Editing a nanobody against a BrnT family toxin

The target is a bacterial BrnT family toxin: MDIVYSLQGVKFEWNFNKAQINLEKHGVTFEEAAEVFFDPFYQIGDATANNEGREFILGYSLSYRLLLVVVLEKSQRNRIISARPATRQEKKLYEQY

The starting nanobody, numbered sequentially like the target: QVQLQESGGGSVQAGGSLRLSCVASGSISSLNKMDWYRQAPGKQRELVAGISSRGLTLYGDFVKGRFTISRDNAKNTVYLQMDSLKPEDTAVYYCAAFPRRYDRGNVAYWGHGTQVTVSS

Predicted structure:
Amino acid sequence: MDIVYSLQGVKFEWNFNKAQINLEKHGVTFEEAAEVFFDPFYQIGDATANNEGREFILGYSLSYRLLLVVVLEKSQRNRIISARPATRQEKKLYEQY
Amino acid sequence: QVQLQESGGGSVQAGGSLRLSCVASGSISSLNKMDWYRQAPGKQRELVAGISSRGLTLYGDFVKGRFTISRDNAKNTVYLQMDSLKPEDTAVYYCAAFPRRYDRGNVAYWGHGTQVTVSS
Repeated sequence: MDIVYSLQGVKFEWNFNKAQINLEKHGVTFEEAAEVFFDPFYQIGDATANNEGREFILGYSLSYRLLLVVVLEKSQRNRIISARPATRQEKKLYEQY
Repeated sequence: QVQLQESGGGSVQAGGSLRLSCVASGSISSLNKMDWYRQAPGKQRELVAGISSRGLTLYGDFVKGRFTISRDNAKNTVYLQMDSLKPEDTAVYYCAAFPRRYDRGNVAYWGHGTQVTVSS
């Protein structure tokens, strides 16, 4: 079952069951993950898997956590695939710019 | 510093099309993403579309497939193709560019805006 979530006038989508699994595994809701898209200084890189063009976004949520969010853009919407807190190395990558 | 220059605004009848352009110049290698915002009189500025350095796009919900953002890195230009225009799309459209964090701190660069007017 797919969820559609609106934040700051933008719609995001995700699979309900995957969001629950992600919350249990990583302690991150996909609602918080969506906030990262609005960090104007997020870093972005390639996360392609299974021949699907996937990207990661490394940025801060509104509750001041640095998150790594894996996304797939589809039909002018961003689908959230997974989200977790950033590692210390990823924080250094974010800060070096 | 970065300078942004918008063009392509104007007046059009409802259902028509316009293509906005934003040309970036200056220290552009330090930019992370570029966005289009709009502001109608008496309303808050709202995101229309954004595009990252790797081509990831973000669209405001009101766009509903009518607009497309694209980027030509060779020309340092971001475009907003606007189709099926409605009177409620009437606004000043602004280009914004965001530097990488350590390069420029938290300062965003803004263009002067270009007027889009859609008549019924």

All structures and binding changes here are computed predictions rather than measurements.

The L56E variant is predicted to be a much weaker binder than the starting design, which remains the incumbent. In CDR2, L56 rests against target I44, I57 and V71, a hydrophobic patch on strands. The variant has no reliable pose, but burying a carboxylate there is probably costly.

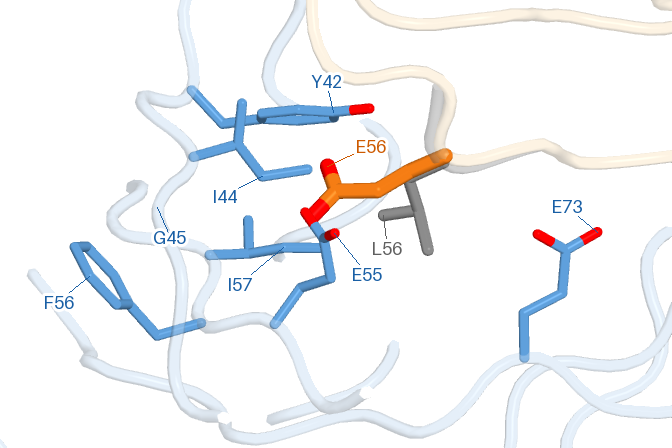
L56E overlaid on the earlier pose near target I44, E55 and I57, with the old side chain gray, the new one orange and target residues blue. These views use one predicted model apiece and draw its polar contacts as dashes; the description keeps to bonds found in a majority of the models.

Following K33E+Y102D, predicted binding drops sharply. Binder K33 in CDR1 lies against target P40 and Y42, while binder Y102 in CDR3 only grazes target E95. Both edits add negative charge, which may suit these surroundings poorly, but no dependable pose emerges and their effects cannot be separated.

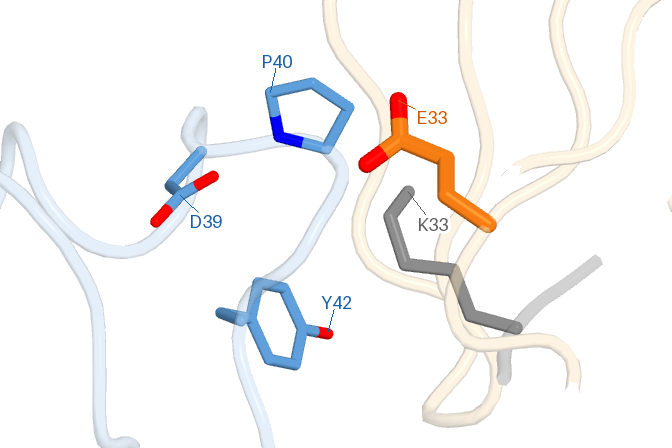
K33E beside target D39, P40 and Y42.

If the binder takes on R54K, its engagement with the target is expected to suffer. In CDR2, R54 runs along target I44, G45 and D46 and forms a salt bridge with target E55. The new pose is uncertain. Since lysine keeps the charge, arginine's reach and broad guanidinium group probably matter too.

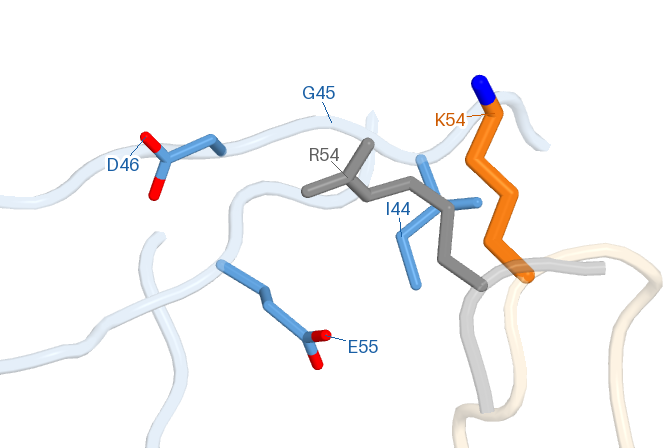
R54K beside target I44, G45, D46 and E55.

As for L56M+Y102F, the binder is predicted to bind far worse. Methionine keeps binder position 56 hydrophobic but loses leucine's branched shape, and phenylalanine removes the hydroxyl near target E95. Without a trustworthy pose, either edit could be responsible.

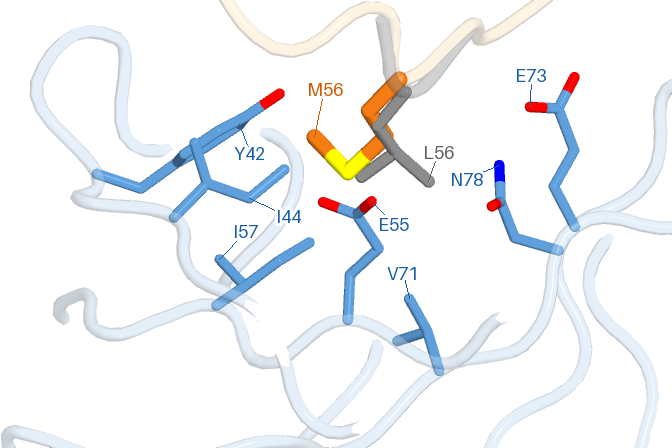
L56M overlaid on the earlier pose near target I44, I57 and V71.

The L56F+Y102S variant is also a much weaker binder in the model, with no settled placement. A rigid ring may fit poorly where leucine meets target I44, I57 and V71, though the simultaneous loss of the CDR3 tyrosine clouds that reading.

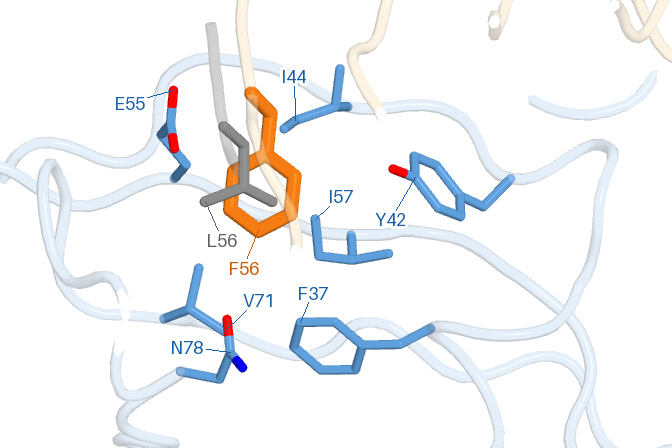
L56F among target F37, I44, I57 and V71.

Following S52Y+Y102W, predicted binding is reduced. The small S52 in CDR2 nestles against target Y42 and I44, where a tyrosine ring may be hard to accommodate. The CDR3 edit adds bulk as well, and the uncertain pose does not distinguish their effects.

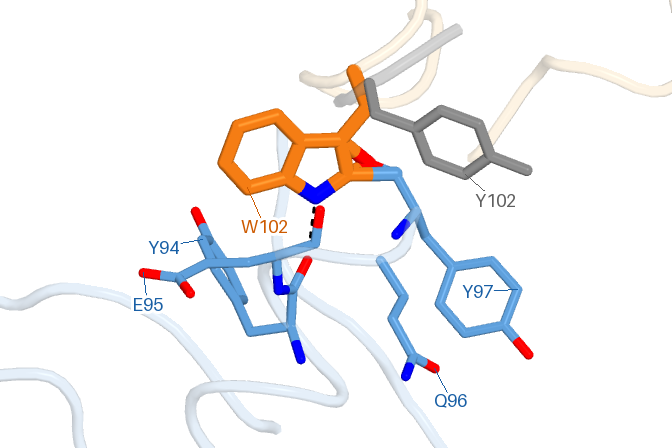
Y102W near target Y94, E95, Q96 and Y97.

With L56R, the binder's computed engagement is severely impaired, and no convincing pose results. Either charge has now proved costly on its own at binder position 56, suggesting that target I44, I57 and V71 need a nonpolar partner.

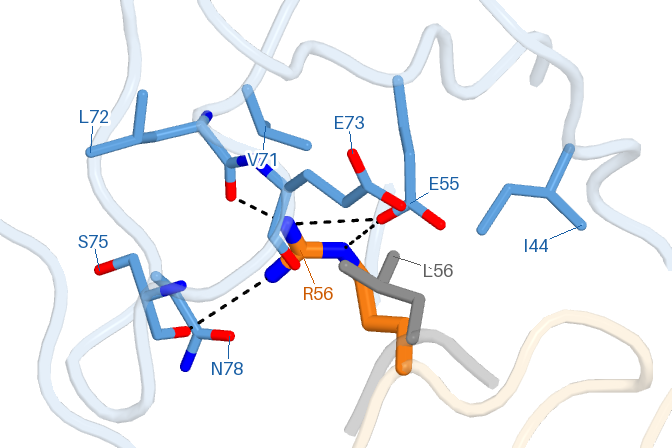
L56R near target I44, E55, V71 and E73.

As for S52V, the binder ends up with far worse predicted binding. Valine is hydrophobic, but it branches right beside the backbone and may crowd target Y42 and I44. The pose is too uncertain to confirm this.

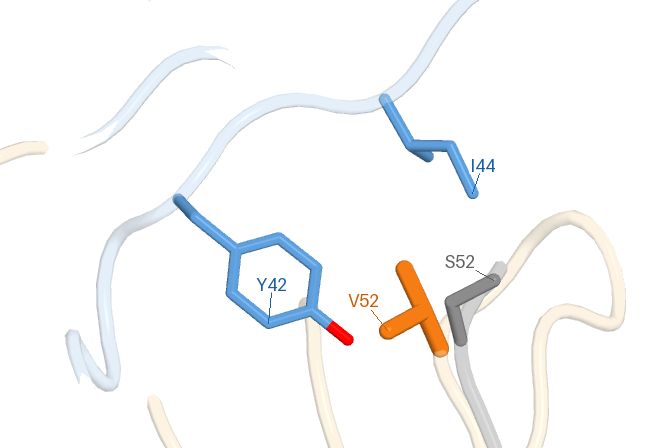
S52V beside target Y42 and I44.

The K33R+L56E variant is modelled as much weaker than the incumbent and lacks a reliable pose. Arginine keeps the positive charge near target P40 and Y42. L56E alone already causes a large loss, so this design says only that K33R does not rescue it.

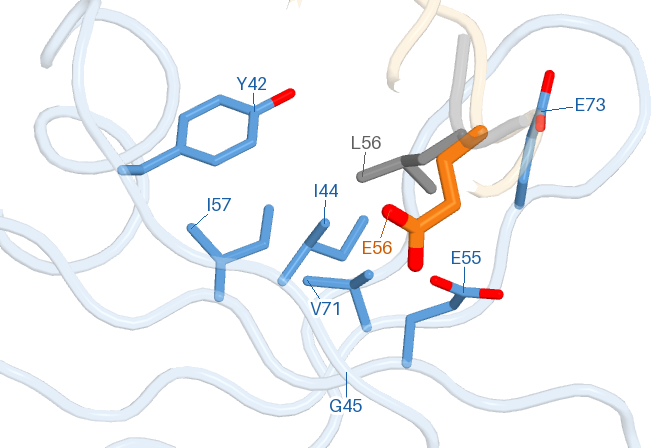
L56E overlaid on the earlier pose near target I44, E55, I57 and V71.

Following Y59I+R100Q, predicted binding falls steeply. Binder Y59 in CDR2 leans on target Q76, and binder R100 in CDR3 brushes target F41, Q43 and Y97. The design gives up an aromatic ring and a charge together, and no firm pose shows which matters.

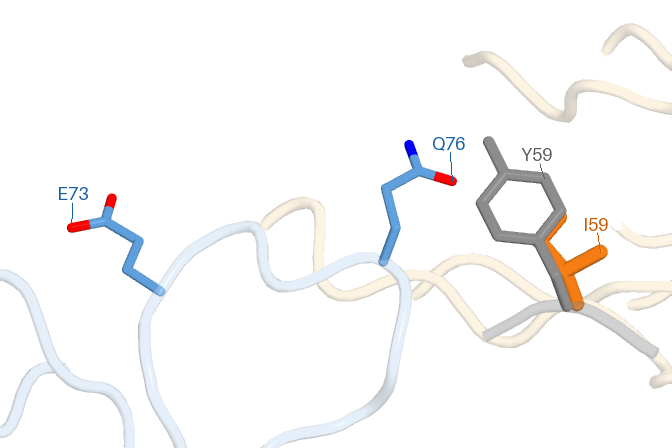
Y59I near target E73 and Q76.

If the binder takes on P99I, its predicted engagement is enhanced, and this design becomes the incumbent. In CDR3, P99 sits against target F41, which isoleucine only skims. The gains appear next door: binder F98 now meets target F41, and binder R100 lies against target Y94 and hydrogen bonds to its backbone. Removing proline's constraint plausibly lets this version of the loop settle differently.

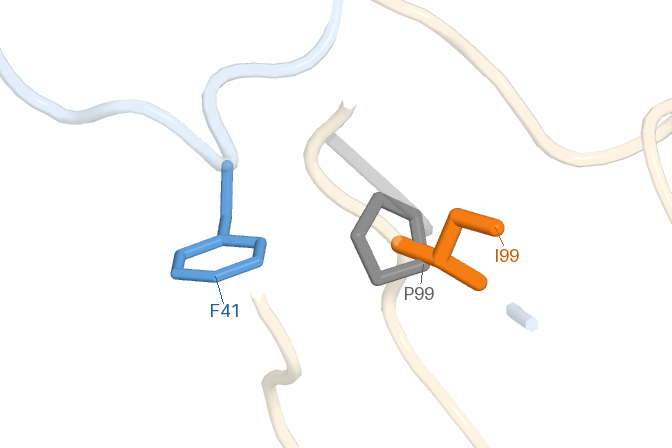
P99I beside target F41.

As for L56F+I99P, the binder is expected to bind far worse than the new incumbent, and its placement is doubtful. Restoring proline undoes the previous gain and leaves the starting sequence with only L56F. Phenylalanine again replaces a leucine that contacts target I44, I57 and V71, here also E73, consistent with a patch sensitive to shape.

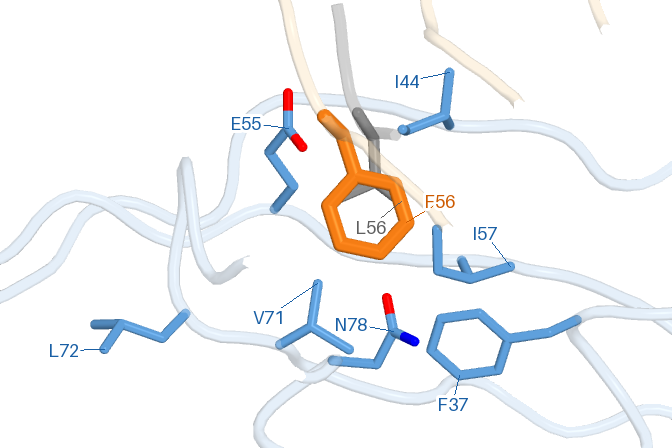
L56F among target F37, I44, I57 and V71.

The S52M+S53R+Y102K variant is predicted to be a stronger binder and takes over as incumbent, retaining I99. Binder S52 contacted target I44, whereas M52 also reaches target Y42 and I57, perhaps because its unbranched chain can bend to fit. Binder S53 only grazed target I44. R53 lies against it and hydrogen bonds to target Q43 and, through its own backbone, to target Y42. Binder K102 keeps the tyrosine's contact with target Y97.

Nearby, binder N32 gains hydrogen bonds with target P40 and Y42. Binder L56, L58 and R100 lose their contacts with target I57, V10 and Y94, respectively. The richer CDR2 contacts could explain the gain, but no edit is isolated.

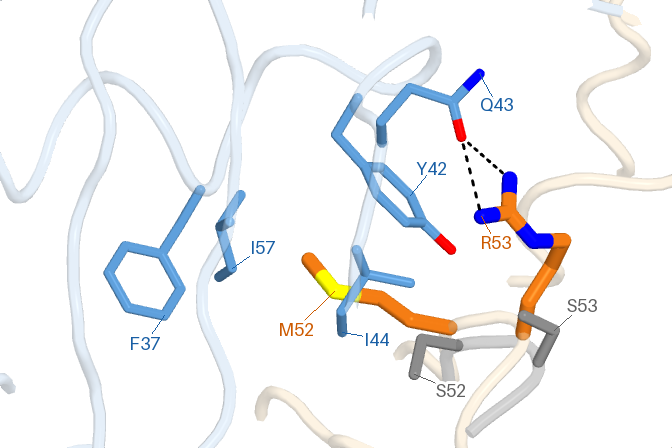
S52M and S53R near target F37, Y42, Q43, I44 and I57.

Following K102Y+N106D, predicted binding is greatly reduced. Binder K102 lay against target Y97, but the restored tyrosine finds no steady partner. In CDR3, D106 still meets target F41 as asparagine did, now placing a negative charge by an aromatic face. Binder L56 gains target I57 and V71, while R53 loses target I44, L58 loses target F12 and R100 loses a hydrogen bond to the target Q96 backbone. Either edit could drive these shifts.

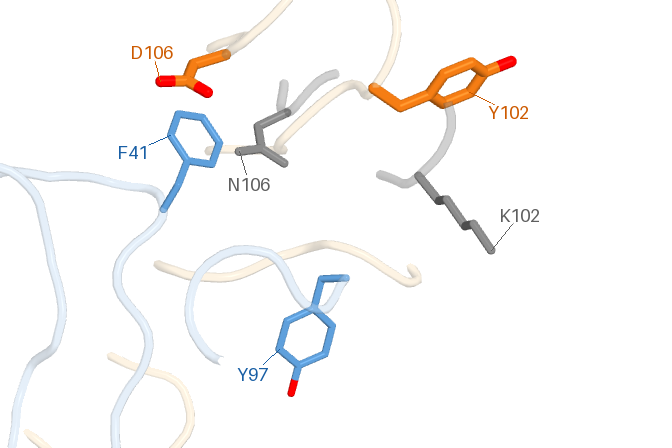
N106D and K102Y near target F41 and Y97.

With M34V, the binder's engagement is expected to be badly impaired. Neither side chain at this CDR1 position makes steady target contact. Yet binder R53 loses target I44, and binder L56 trades target F37 and E55 for I57. Direct contacts do not explain the result, but methionine may support the loops from within the nanobody.

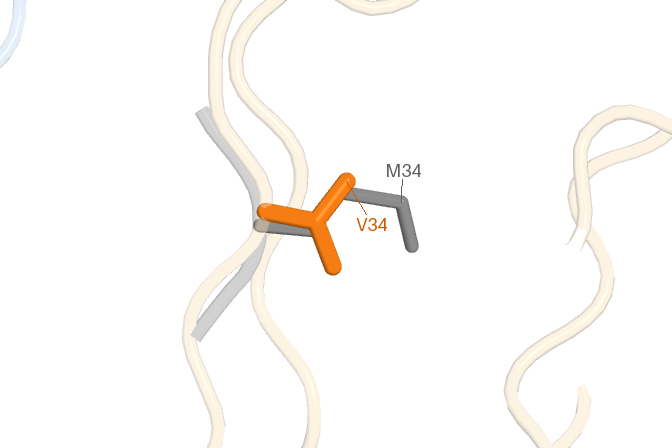
M34V, with no target residue close enough to be drawn.

As for M52S+N106D, computed binding is far worse, with no dependable pose. Serine cannot span target Y42, I44 and I57 as methionine does, and aspartate again brings charge toward target F41. Both designs carrying N106D fare badly, though it is never tested alone.

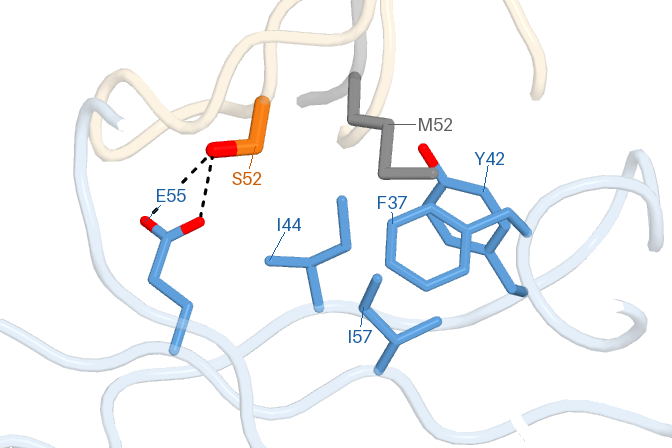
M52S near target Y42, I44 and I57.

The M52L+Y59R+I99A variant is predicted to be much weaker than the incumbent. It puts a branched side chain by target Y42, I44 and I57, replaces the ring against target Q76 with a charge, and shortens the residue skimming target F41. The pose is unresolved, and the loss cannot be assigned to one edit.

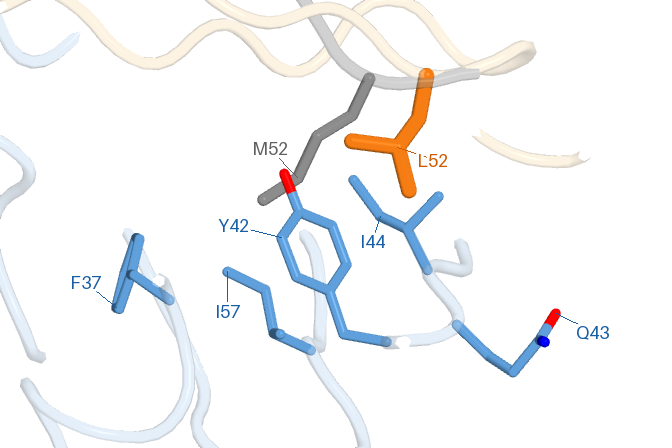
M52L near target F37, Y42, I44 and I57.

Following I99P+K102P, predicted binding is greatly enhanced, and this design becomes the incumbent. Binder P99 lightly touches target P40 as well as F41. Binder position 102 moves from target Y97 to F41, where proline offers a nonpolar ring to the aromatic face, and binder R101 takes over target Y97. Binder L56 regains target I57 and V71 while leaving F37, K33 loses target Y42, and M52 loses target I44.

The prolines may hold CDR3 in a favorable shape, though neither can take the credit alone. Since removing P99 helped earlier, its value seems to depend on the surrounding sequence.

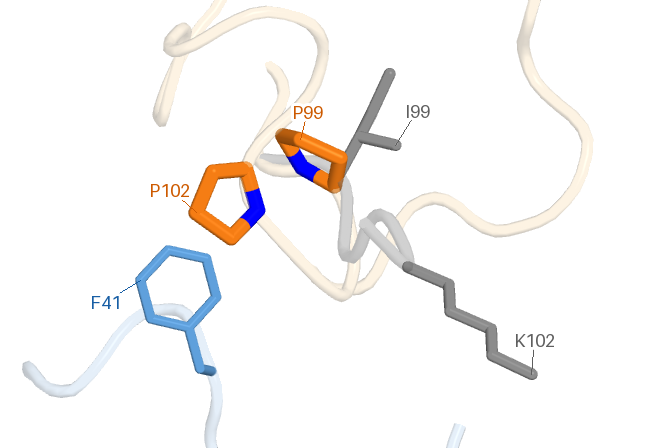
K102P and I99P beside target F41, with the old binder overlaid on the new pose.

If the binder takes on T57I, its predicted engagement is severely impaired. In CDR2, T57 hydrogen bonds through its backbone to target E73 and N78, and through its side chain to E73. Isoleucine has no hydroxyl and is bulkier, which probably disrupts this network, although no reliable pose is available to show it.

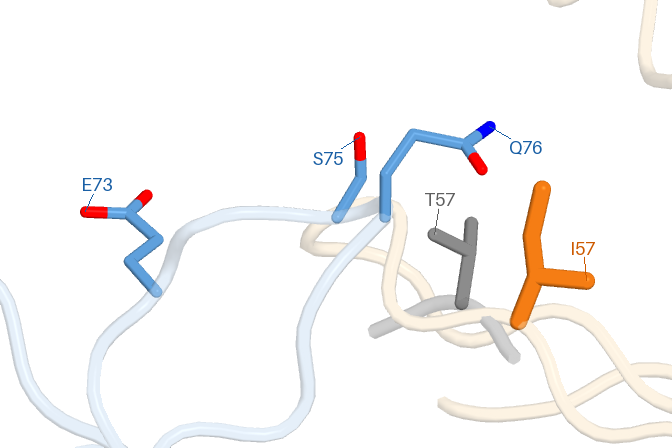
T57I near target E73, S75 and Q76.

The best design overall is the one produced by I99P+K102P. It differs from the start by S52M+S53R+Y102P, is predicted to bind far better, and has a confidently modelled interface.

Its sequence is: QVQLQESGGGSVQAGGSLRLSCVASGSISSLNKMDWYRQAPGKQRELVAGIMRRGLTLYGDFVKGRFTISRDNAKNTVYLQMDSLKPEDTAVYYCAAFPRRPDRGNVAYWGHGTQVTVSS

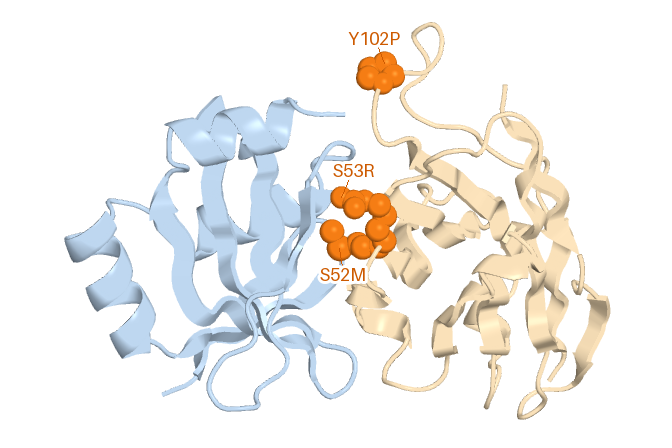
The final complex, with the target pale blue, the binder pale orange and side chains that differ from the start as orange spheres.

Against this target, the predictions favor an interface built around CDR2. Binder position 56 suits leucine against target I44, I57 and V71. Position 54 suits arginine, finally bridging to target D46 and E55, and position 57 suits threonine, with its hydroxyl bonded to target E73. Flexible M52 and long, hydrogen-bonding R53 are favored as part of a group of edits, and join binder N32 around target Y42.

In CDR3, the predictions favor P99 together with P102, with P102 and V107 against target F41, F98 against target P40 and R101 against target Y97. Other binder contacts persist without being tested individually: L58 with target F12 and F37, Y59 with target Q76, and framework D61, G65 and F67 with target G9, K11 and Q76.

The predictions disfavor charge or an aromatic ring at binder position 56, valine at 52, lysine at 54, isoleucine at 57 and valine in place of M34. With less certainty, because they appear only alongside other edits, they also argue against methionine at 56, aspartate at 106 and replacing Y59.